# Reading a mixed surface: a minibinder against acetolactate synthase

Some protein surfaces ask for grease, others for charge. This one asks for both within a few ångströms: exposed aromatic rings sit among acids and arginines, beside a loop whose backbone is open to hydrogen bonding. A binder has to cover the rings without leaving the charges unpaired.

The target is acetolactate synthase from Rhodobacterales, possibly a single domain of it; the enzyme works early in the synthesis of branched-chain amino acids. Every structure and every outcome below is computed, and none has been measured in a laboratory.

Target sequence: MTAPDLSAQETAAVALPSGLVVNYLDRIDESPTWRYRYIAPALDEDAVDFAAVAEDMEVLCATHALPQLQHDGRSPERIIVSLMSEKLDFGVMSPEVRQFFESYRVEDNLCIWEVF

Starting 65-residue minibinder: RKTYKISEDDYFFVRKKLAIFIEGLGLDPRKEFAKLFDVMNDPEMLVLFFKDPDEYFEKIYEILQ

Predicted starting complex, target first:
């Protein structure tokens, strides 16, 4: 029986369809809502394509956040994805840190974008 | 560095109000958000919404013209 090292298992670089690389930072349980936070330093670059970033965040929900929650035996109703160019405390924004948020309703094991 | 106490819920609240405003102008929020992306994610603009929403929407209207 191997003892798991949970600290090492929670940090991962994820390459996204746009070529953006993100690191998983943490998640916050506000059941039935879960908040997943990610760091992507390249977001500070001038030529960021916002439509591609929106697609990347949906991929994060579908391929990382929701599968992780399901593996842990959770049944989320909503997942919020937060993407930031560098670490910020939860609940703050800075004009010096590019940051995006998207909200997804979870239905039938799918992340469905909540436009508004 | 300068920071503002603005939550993700605050962002989504303002985004919903902005969509209603845009619809009230007879415009499609999904199309107009592409023009407004920087403004929507600017923490100083988000603070303005909560402090003086009339001025916030005056600035939005100017951008959409």
């Amino acid at each position: 029986m191997t003892a798991p090292d949970l600290s090492a298992q929670e940090t991962a670089a994820v390459a996204l369809p746009s070529g953006l690389v993100v690191n998983y930072l943490d998640r916050i349980d506000e059941s039935p809502t879960w908040r997943y936070r990610y760091i992507a330093p390249a977001l500070d670059e001038d030529a960021v394509d916002f439509a591609a970033v929106a697609e990347d965040m949906e991929v994060l929900c579908a391929t990382h956040a929701l599968p992780q929650l399901q593996h842990d035996g959770r049944s989320p109703e909503r997942i919020i994805v937060s993407l930031m160019s560098e670490k910020l405390d939860f609940g703050v924004m800075s004009p010096e840190v590019r940051q995006f948020f998207e909200s997804y309703r979870v239905e039938d094991n799918l992340c469905i974008w909540e436009v508004f | 560095r300068k920071t503002y106490k603005i939550s993700e819920d605050d962002y989504f609240f303002v985004r919903k109000k902005l969509a209603i405003f845009i619809e009230g102008l007879g415009l499609d929020p999904r199309k107009e958000f592409a023009k407004l992306f920087d403004v929507m994610n600017d923490p100083e603009m988000l603070v303005l919404f909560f402090k003086d929403p009339d001025e916030y929407f005056e600035k939005i209207y100017e951008i959409l013209q």

In the starting design, the binder's first loop runs along the target's loop at Gly91 to Glu96. Helix 1 covers Ile80, Phe101 and Ser103 and pairs charges with Arg35 and Glu102. Helix 2 reaches Phe50, Phe100 and Phe116, and helix 3 rests near Met93. Each variant below changes the template, meaning the best design so far.

## Phe12 on helix 1, and a neighbor on helix 2

The first variant puts asparagine in place of Ser7 and methionine in place of Phe12. It is predicted to destabilize the complex, so the template stands. Phe12 lies against the target's Ile80, Phe101, Glu102 and Ser103, while Met12 keeps only a slight touch on Ser103. Residue 7 grazes Gly91 either way. Losing the flat ring probably hurts, though the pair of changes can't be separated here.

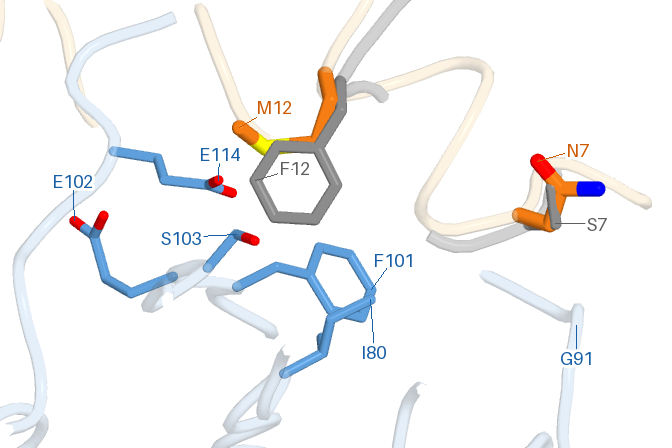
Methionine in place of Phe12 and asparagine in place of Ser7, near Ile80, Phe101 and Ser103 (old side chains gray, new ones orange, target residues blue). In every panel, a dashed line is a polar contact in that particular model; the description keeps to bonds found in a majority of the models.

Next comes histidine in place of Phe12, alone. This too is computed to be unfavorable, and the template is kept. His12 leaves all four of the old partners and rests on Phe116 instead, and the binder's Asp9 loses its salt bridge with Arg35. Histidine is smaller and more polar than phenylalanine, which likely suits this largely nonpolar patch less well.

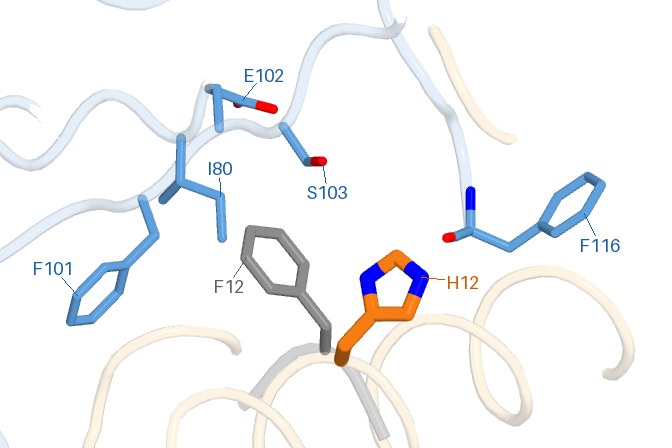
Histidine in place of Phe12, with Ile80, Phe101, Glu102, Ser103 and Phe116 of the target.

On helix 2, isoleucine in place of Leu36 is predicted to leave stability about where it was, and it is not carried forward. Neither side chain makes steady contact with the target, although the binder's Asn41 loses its contact with Phe100. Swapping one nonpolar residue for another of equal size, away from the target, plausibly matters little.

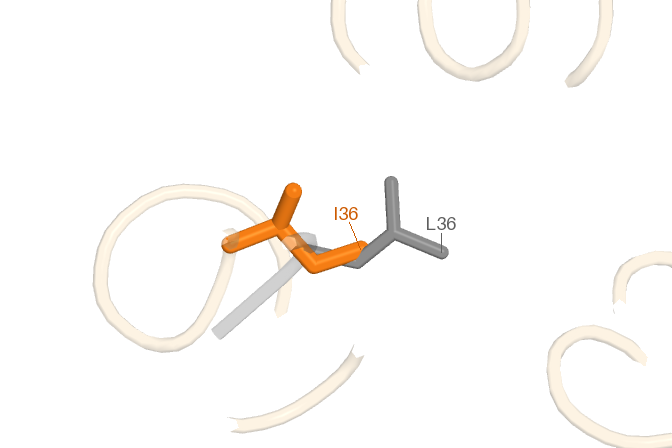
Isoleucine in place of Leu36, with no target residue close enough to be drawn.

Another variant combines glutamate in place of Arg1 with proline in place of Phe12. It is predicted to destabilize the complex strongly, to the point that the binder has no reliable placement, and the template is unchanged. Arg1 had formed salt bridges with Glu86 and Glu96, and a glutamate there would probably repel them. Phe12's ring is lost as well, so the blame can't be assigned.

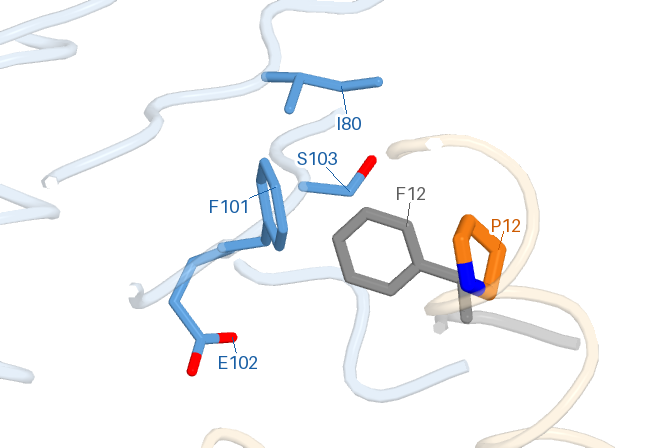
Proline in place of Phe12, beside Ile80, Phe101, Glu102 and Ser103.

## Around Arg35, Phe50 and Phe100

Aspartate in place of Glu8 is computed to be favorable, and it becomes part of the template. Glu8 paired with the target's Arg35 and lay on Phe101. Asp8 keeps both contacts and adds Ile80. The charge is the same and the side chain shorter, which may fit this spot better.

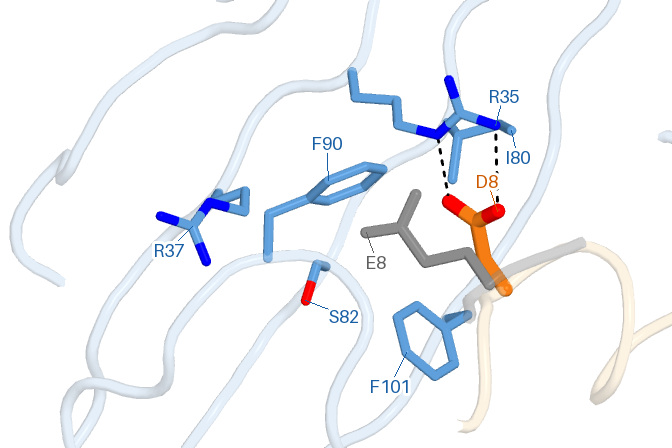
Aspartate in place of Glu8, facing Arg35, Ile80 and Phe101.

Leucine in place of Phe37 is predicted to be neutral, and Phe37 stays. The phenylalanine touches Val48, Phe50 and Phe100; the smaller leucine reaches only Phe50. The contacts alone would suggest a loss, so they don't explain this result.

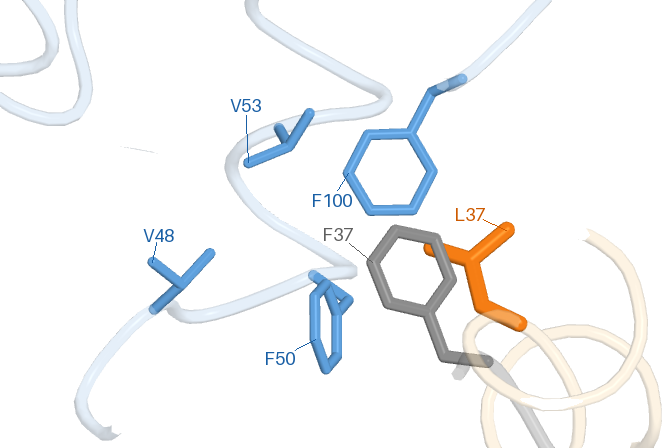
Leucine in place of Phe37, near Val48, Phe50 and Phe100.

## The first loop and the face of helix 1

Threonine in place of Ile6 is predicted to destabilize the complex, and the template keeps its isoleucine. Thr6 retains the backbone pairing with Gly91 and still lies on Met93, and nearby Arg1 and Thr3 even gain contacts. Being more polar, threonine is probably a poorer match for Met93.

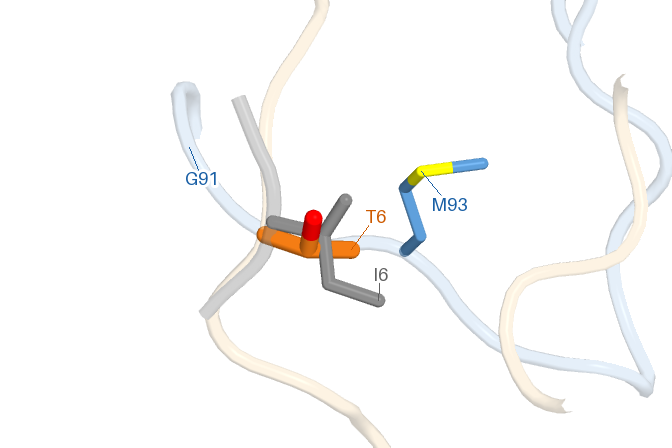
Threonine in place of Ile6, with Gly91 and Met93.

A double variant has proline in place of Tyr11 and glycine in place of Ala19. It is computed to be unfavorable and goes no further. Pro11 still touches Phe101, but Gly19 almost loses Phe116, and Asp8 shifts from Ile80 and Phe101 to Phe90. Both changes remove side-chain bulk, a likely handicap, but neither is tested alone.

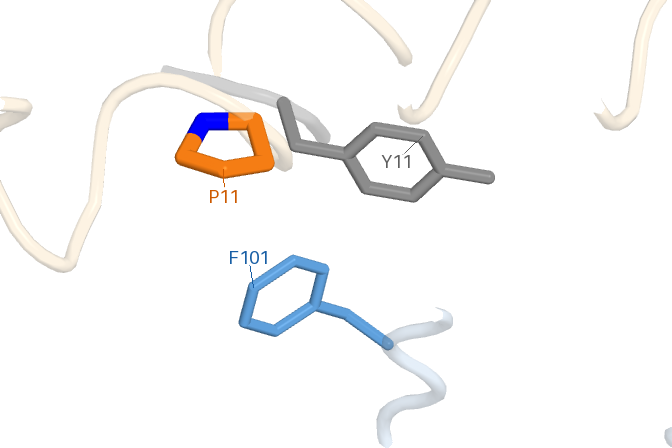
Proline in place of Tyr11, beside Phe101.

The same proline in place of Tyr11 then appears with aspartate in place of Tyr4. The pair is predicted to be strongly destabilizing, with no trustworthy placement, and is dropped. Tyr4 pairs backbone to backbone with Met93 while its side chain covers Pro95. A small, charged aspartate probably can't replace that cover, though the share owed to each change is unknown.

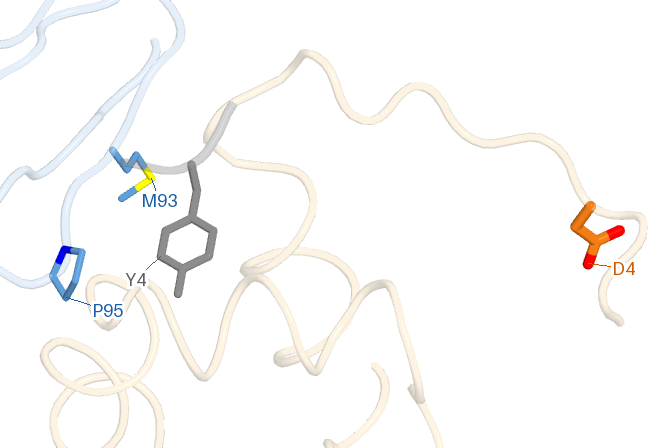
Aspartate in place of Tyr4, laid onto the earlier design's pose near Met93 and Pro95.

With tyrosine in place of Arg15, the complex is predicted to be much less stable, so the arginine remains. Arg15 forms a salt bridge with Glu102, and its side chain hydrogen-bonds to the backbone of Val115. Tyr15 has neither contact and lies on Phe116 instead. It carries no positive charge to balance Glu102, the likeliest reason for the loss.

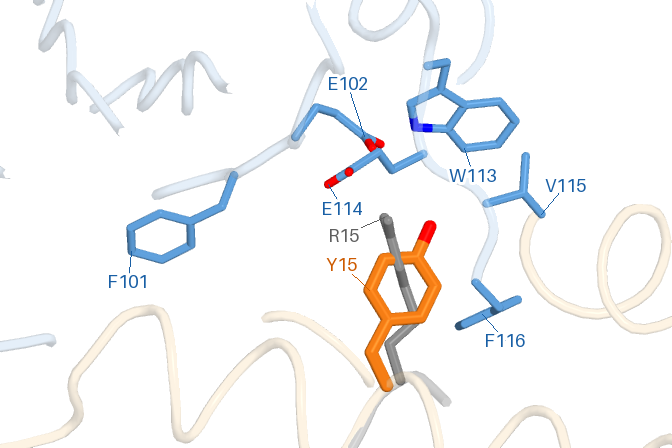
Tyrosine in place of Arg15, with Glu102, Val115 and Phe116.

Glutamate in place of Tyr4 together with glutamate in place of Arg30 is computed to be highly unfavorable. The binder again can't be placed with confidence, and the template holds. Arg30 had only grazed Val115 and Phe116, whereas Tyr4 had covered Pro95. A charged side chain is probably a poor substitute for that aromatic one, but the variant doesn't isolate it.

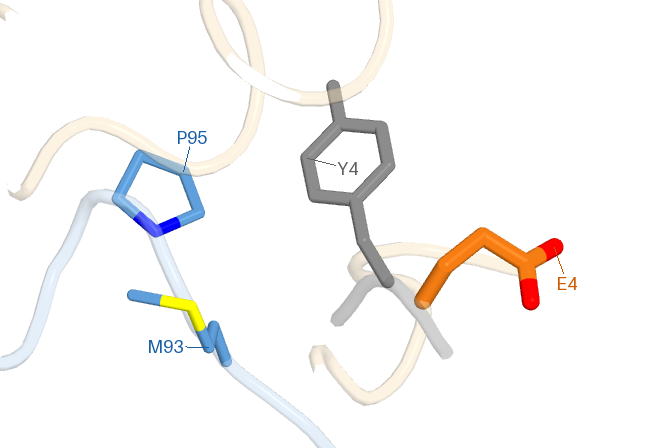
Glutamate in place of Tyr4, laid onto the earlier design's pose near Met93 and Pro95.

Leucine in place of Ile6 and lysine in place of Leu46 come together in the next variant, which is predicted to destabilize the complex and is set aside. Leu6 keeps its contacts and adds backbone pairing with Val92, and Lys46 still lies on Met93. The contacts therefore don't account for the result; lysine's charge beside a nonpolar methionine is one possible cause.

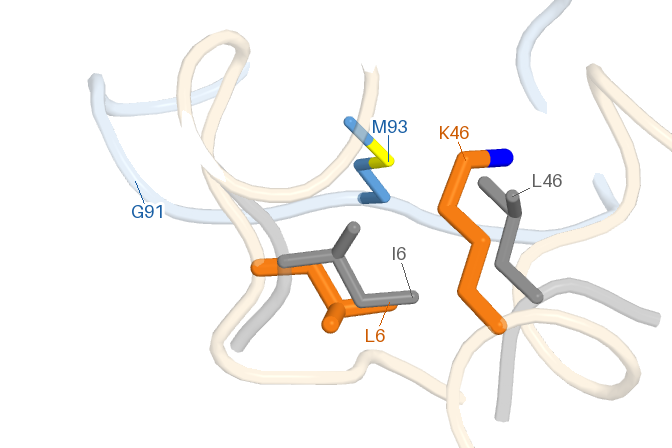
Leucine in place of Ile6 and lysine in place of Leu46, near Gly91 and Met93.

## Helix 2 and the aromatic residues it faces

The following variant has proline in place of Lys17 and histidine in place of Phe37. It is predicted to stabilize the complex, and both changes enter the template. Residue 17 has no steady contact with the target before or after. His37 keeps Phe50 and Phe100, gives up Val48, and uses its side chain to hydrogen-bond with the backbone of Gln99. Arg30 and Phe33 now reach Trp113. Histidine is both aromatic and polar, which may suit this spot, but the proline's share is unknown.

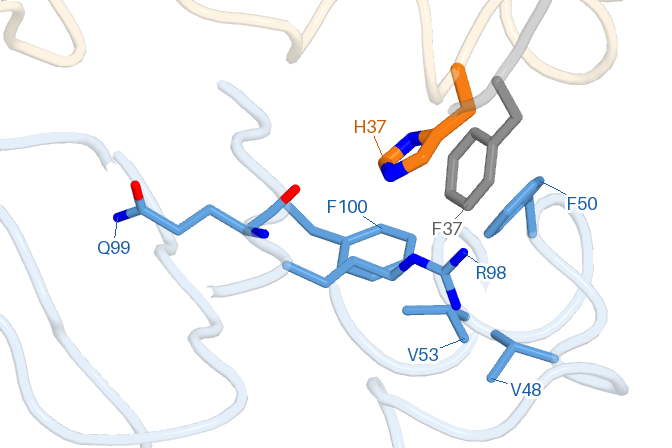
Histidine in place of Phe37, with Phe50, Gln99 and Phe100.

Glutamine in place of Lys16 is computed to be unfavorable, and the lysine is retained. Both side chains lie on Phe116, while Phe33 loses Trp113 and Val115. The missing positive charge may matter, though Lys16 has no listed charge pair with the target.

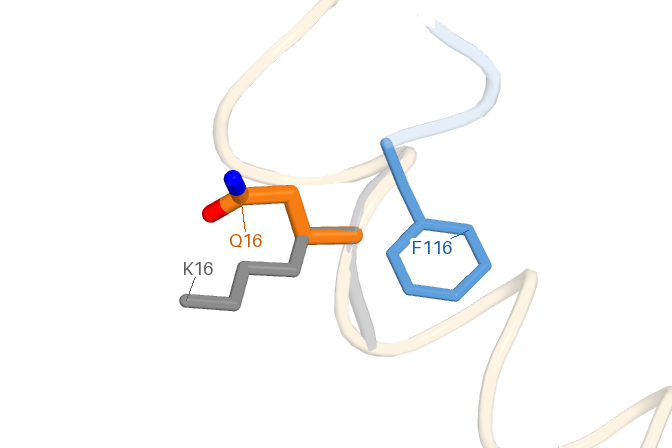
Glutamine in place of Lys16, against Phe116.

Histidine in place of Tyr11 is predicted to destabilize the complex by a wide margin, and Tyr11 stays. His11 still touches Phe101, but Lys16 loses Phe116, and both Arg30 and Phe33 leave Trp113. Histidine's smaller, more polar ring is probably a weaker cover for Phe101.

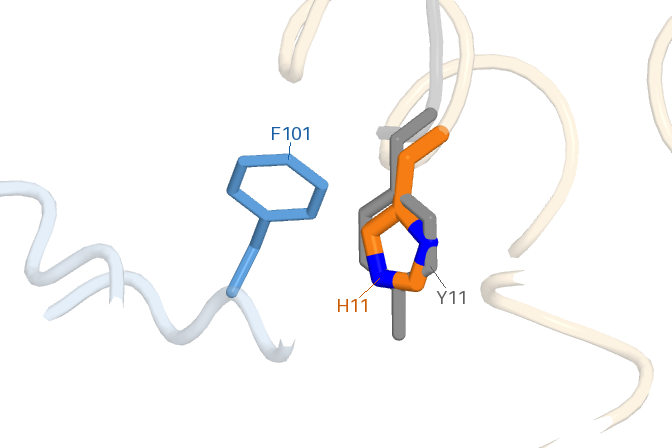
Histidine in place of Tyr11, beside Phe101.

## Gly91, Met93 and Trp113

Asparagine in place of Ser7, now on its own, is computed to be strongly unfavorable and isn't adopted. Ser7 barely meets Gly91, whereas Asn7 lies on both Phe90 and Gly91. Phe33, meanwhile, loses Trp113 and Val115. More local contact doesn't help here, perhaps because the larger side chain crowds the loop.

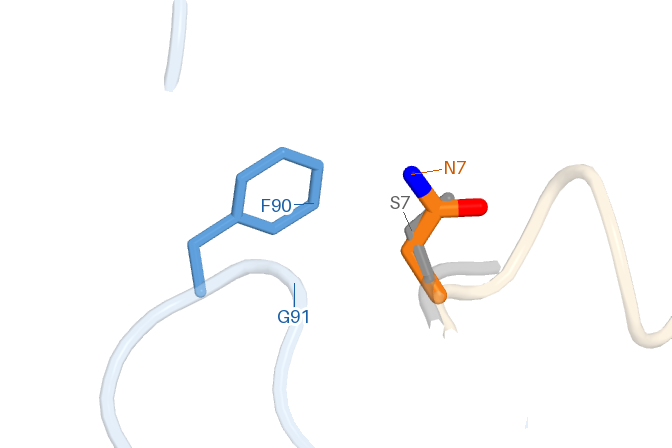
Asparagine in place of Ser7, with Phe90 and Gly91.

Aspartate in place of Ile6 is predicted to be severely destabilizing, and the template keeps Ile6. Asp6 has no steady contact with the target. The backbone pairing with Gly91 and Val92 disappears, as do Tyr4's pairing with Met93 and the hydrogen bond from Lys2's backbone to Ser94. A charged side chain is likely a bad match for Met93.

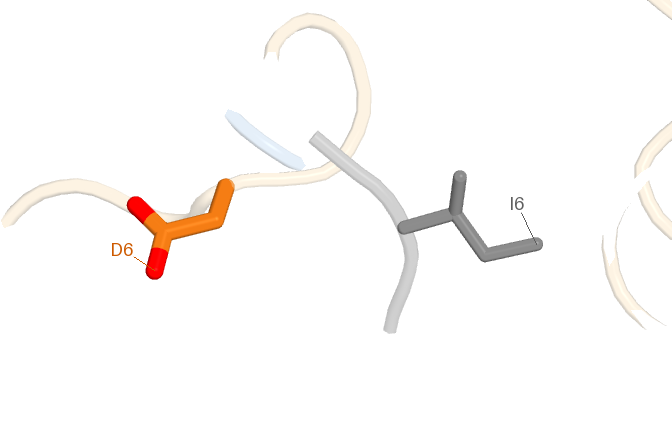
Aspartate in place of Ile6, with the old binder laid onto the new pose and no target residue close enough to be drawn.

Tryptophan in place of Phe33 is also predicted to destabilize the complex greatly, and it is not kept. Both side chains lie on Trp113 and Val115, but His37 loses its hydrogen bond to Gln99. The bulkier tryptophan may disturb its surroundings, though its own contacts don't show why.

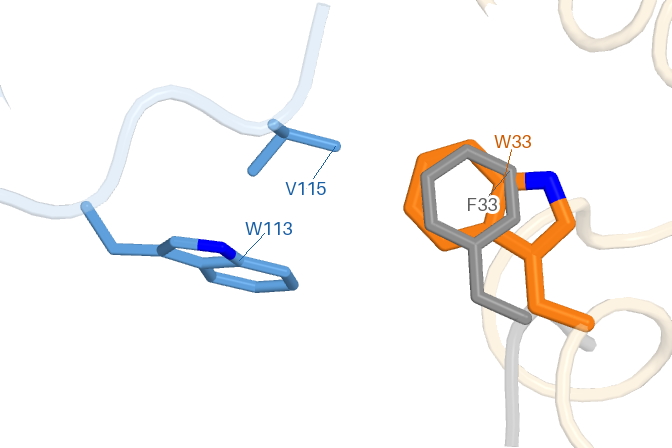
Tryptophan in place of Phe33, against Trp113 and Val115.

## The whole interface

The best design overall is therefore the template carrying Asp8, Pro17 and His37, predicted to be far more stable in complex than the starting design. Its modelled interface also includes a salt bridge between the binder's Asp38 and the target's Arg98.

Final design: RKTYKISDDDYFFVRKPLAIFIEGLGLDPRKEFAKLHDVMNDPEMLVLFFKDPDEYFEKIYEILQ

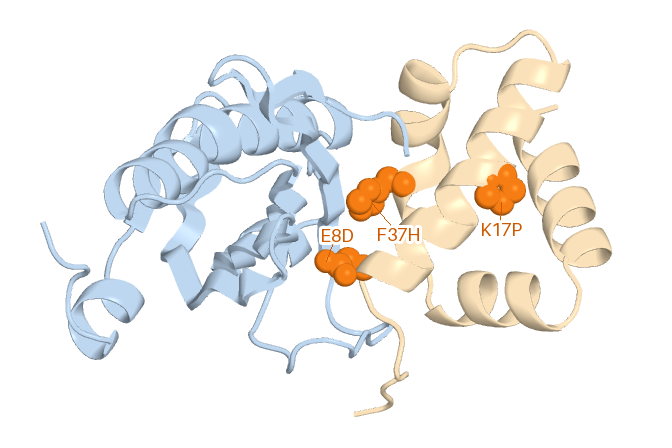
The whole final complex, with the target pale blue, the binder pale orange, and the side chains that differ from the start shown as orange spheres.

## What this target wants from a binder

The predictions favor a nonpolar side chain at position 6, where isoleucine lies on Met93; threonine costs stability and aspartate costs far more. Next to it, they favor a small residue at position 7. Tyr4 looks valuable over Pro95, but both acidic replacements came with other changes, so that lesson is tentative.

On helix 1, the predictions favor large aromatics: Tyr11 over Phe101, and Phe12 across Ile80, Phe101 and Ser103. Histidine is a poor substitute at either position. Charge matters alongside them, with a short acid at position 8 for Arg35, arginine at 15 for Glu102, and lysine at 16 beside Phe116.

On helix 2, phenylalanine is favored over tryptophan at position 33, facing Trp113 and Val115. Position 37 is more tolerant: leucine is neutral, and histidine does well alongside Pro17, although its own contribution is unproven.

What to avoid, by these predictions, is an acid against Met93, a neutral residue opposite Glu102, or extra bulk near Gly91. Contact alone is a weak guide, since several unfavorable variants still touch the same target residues. The better question is whether size, polarity and charge all match what lies opposite.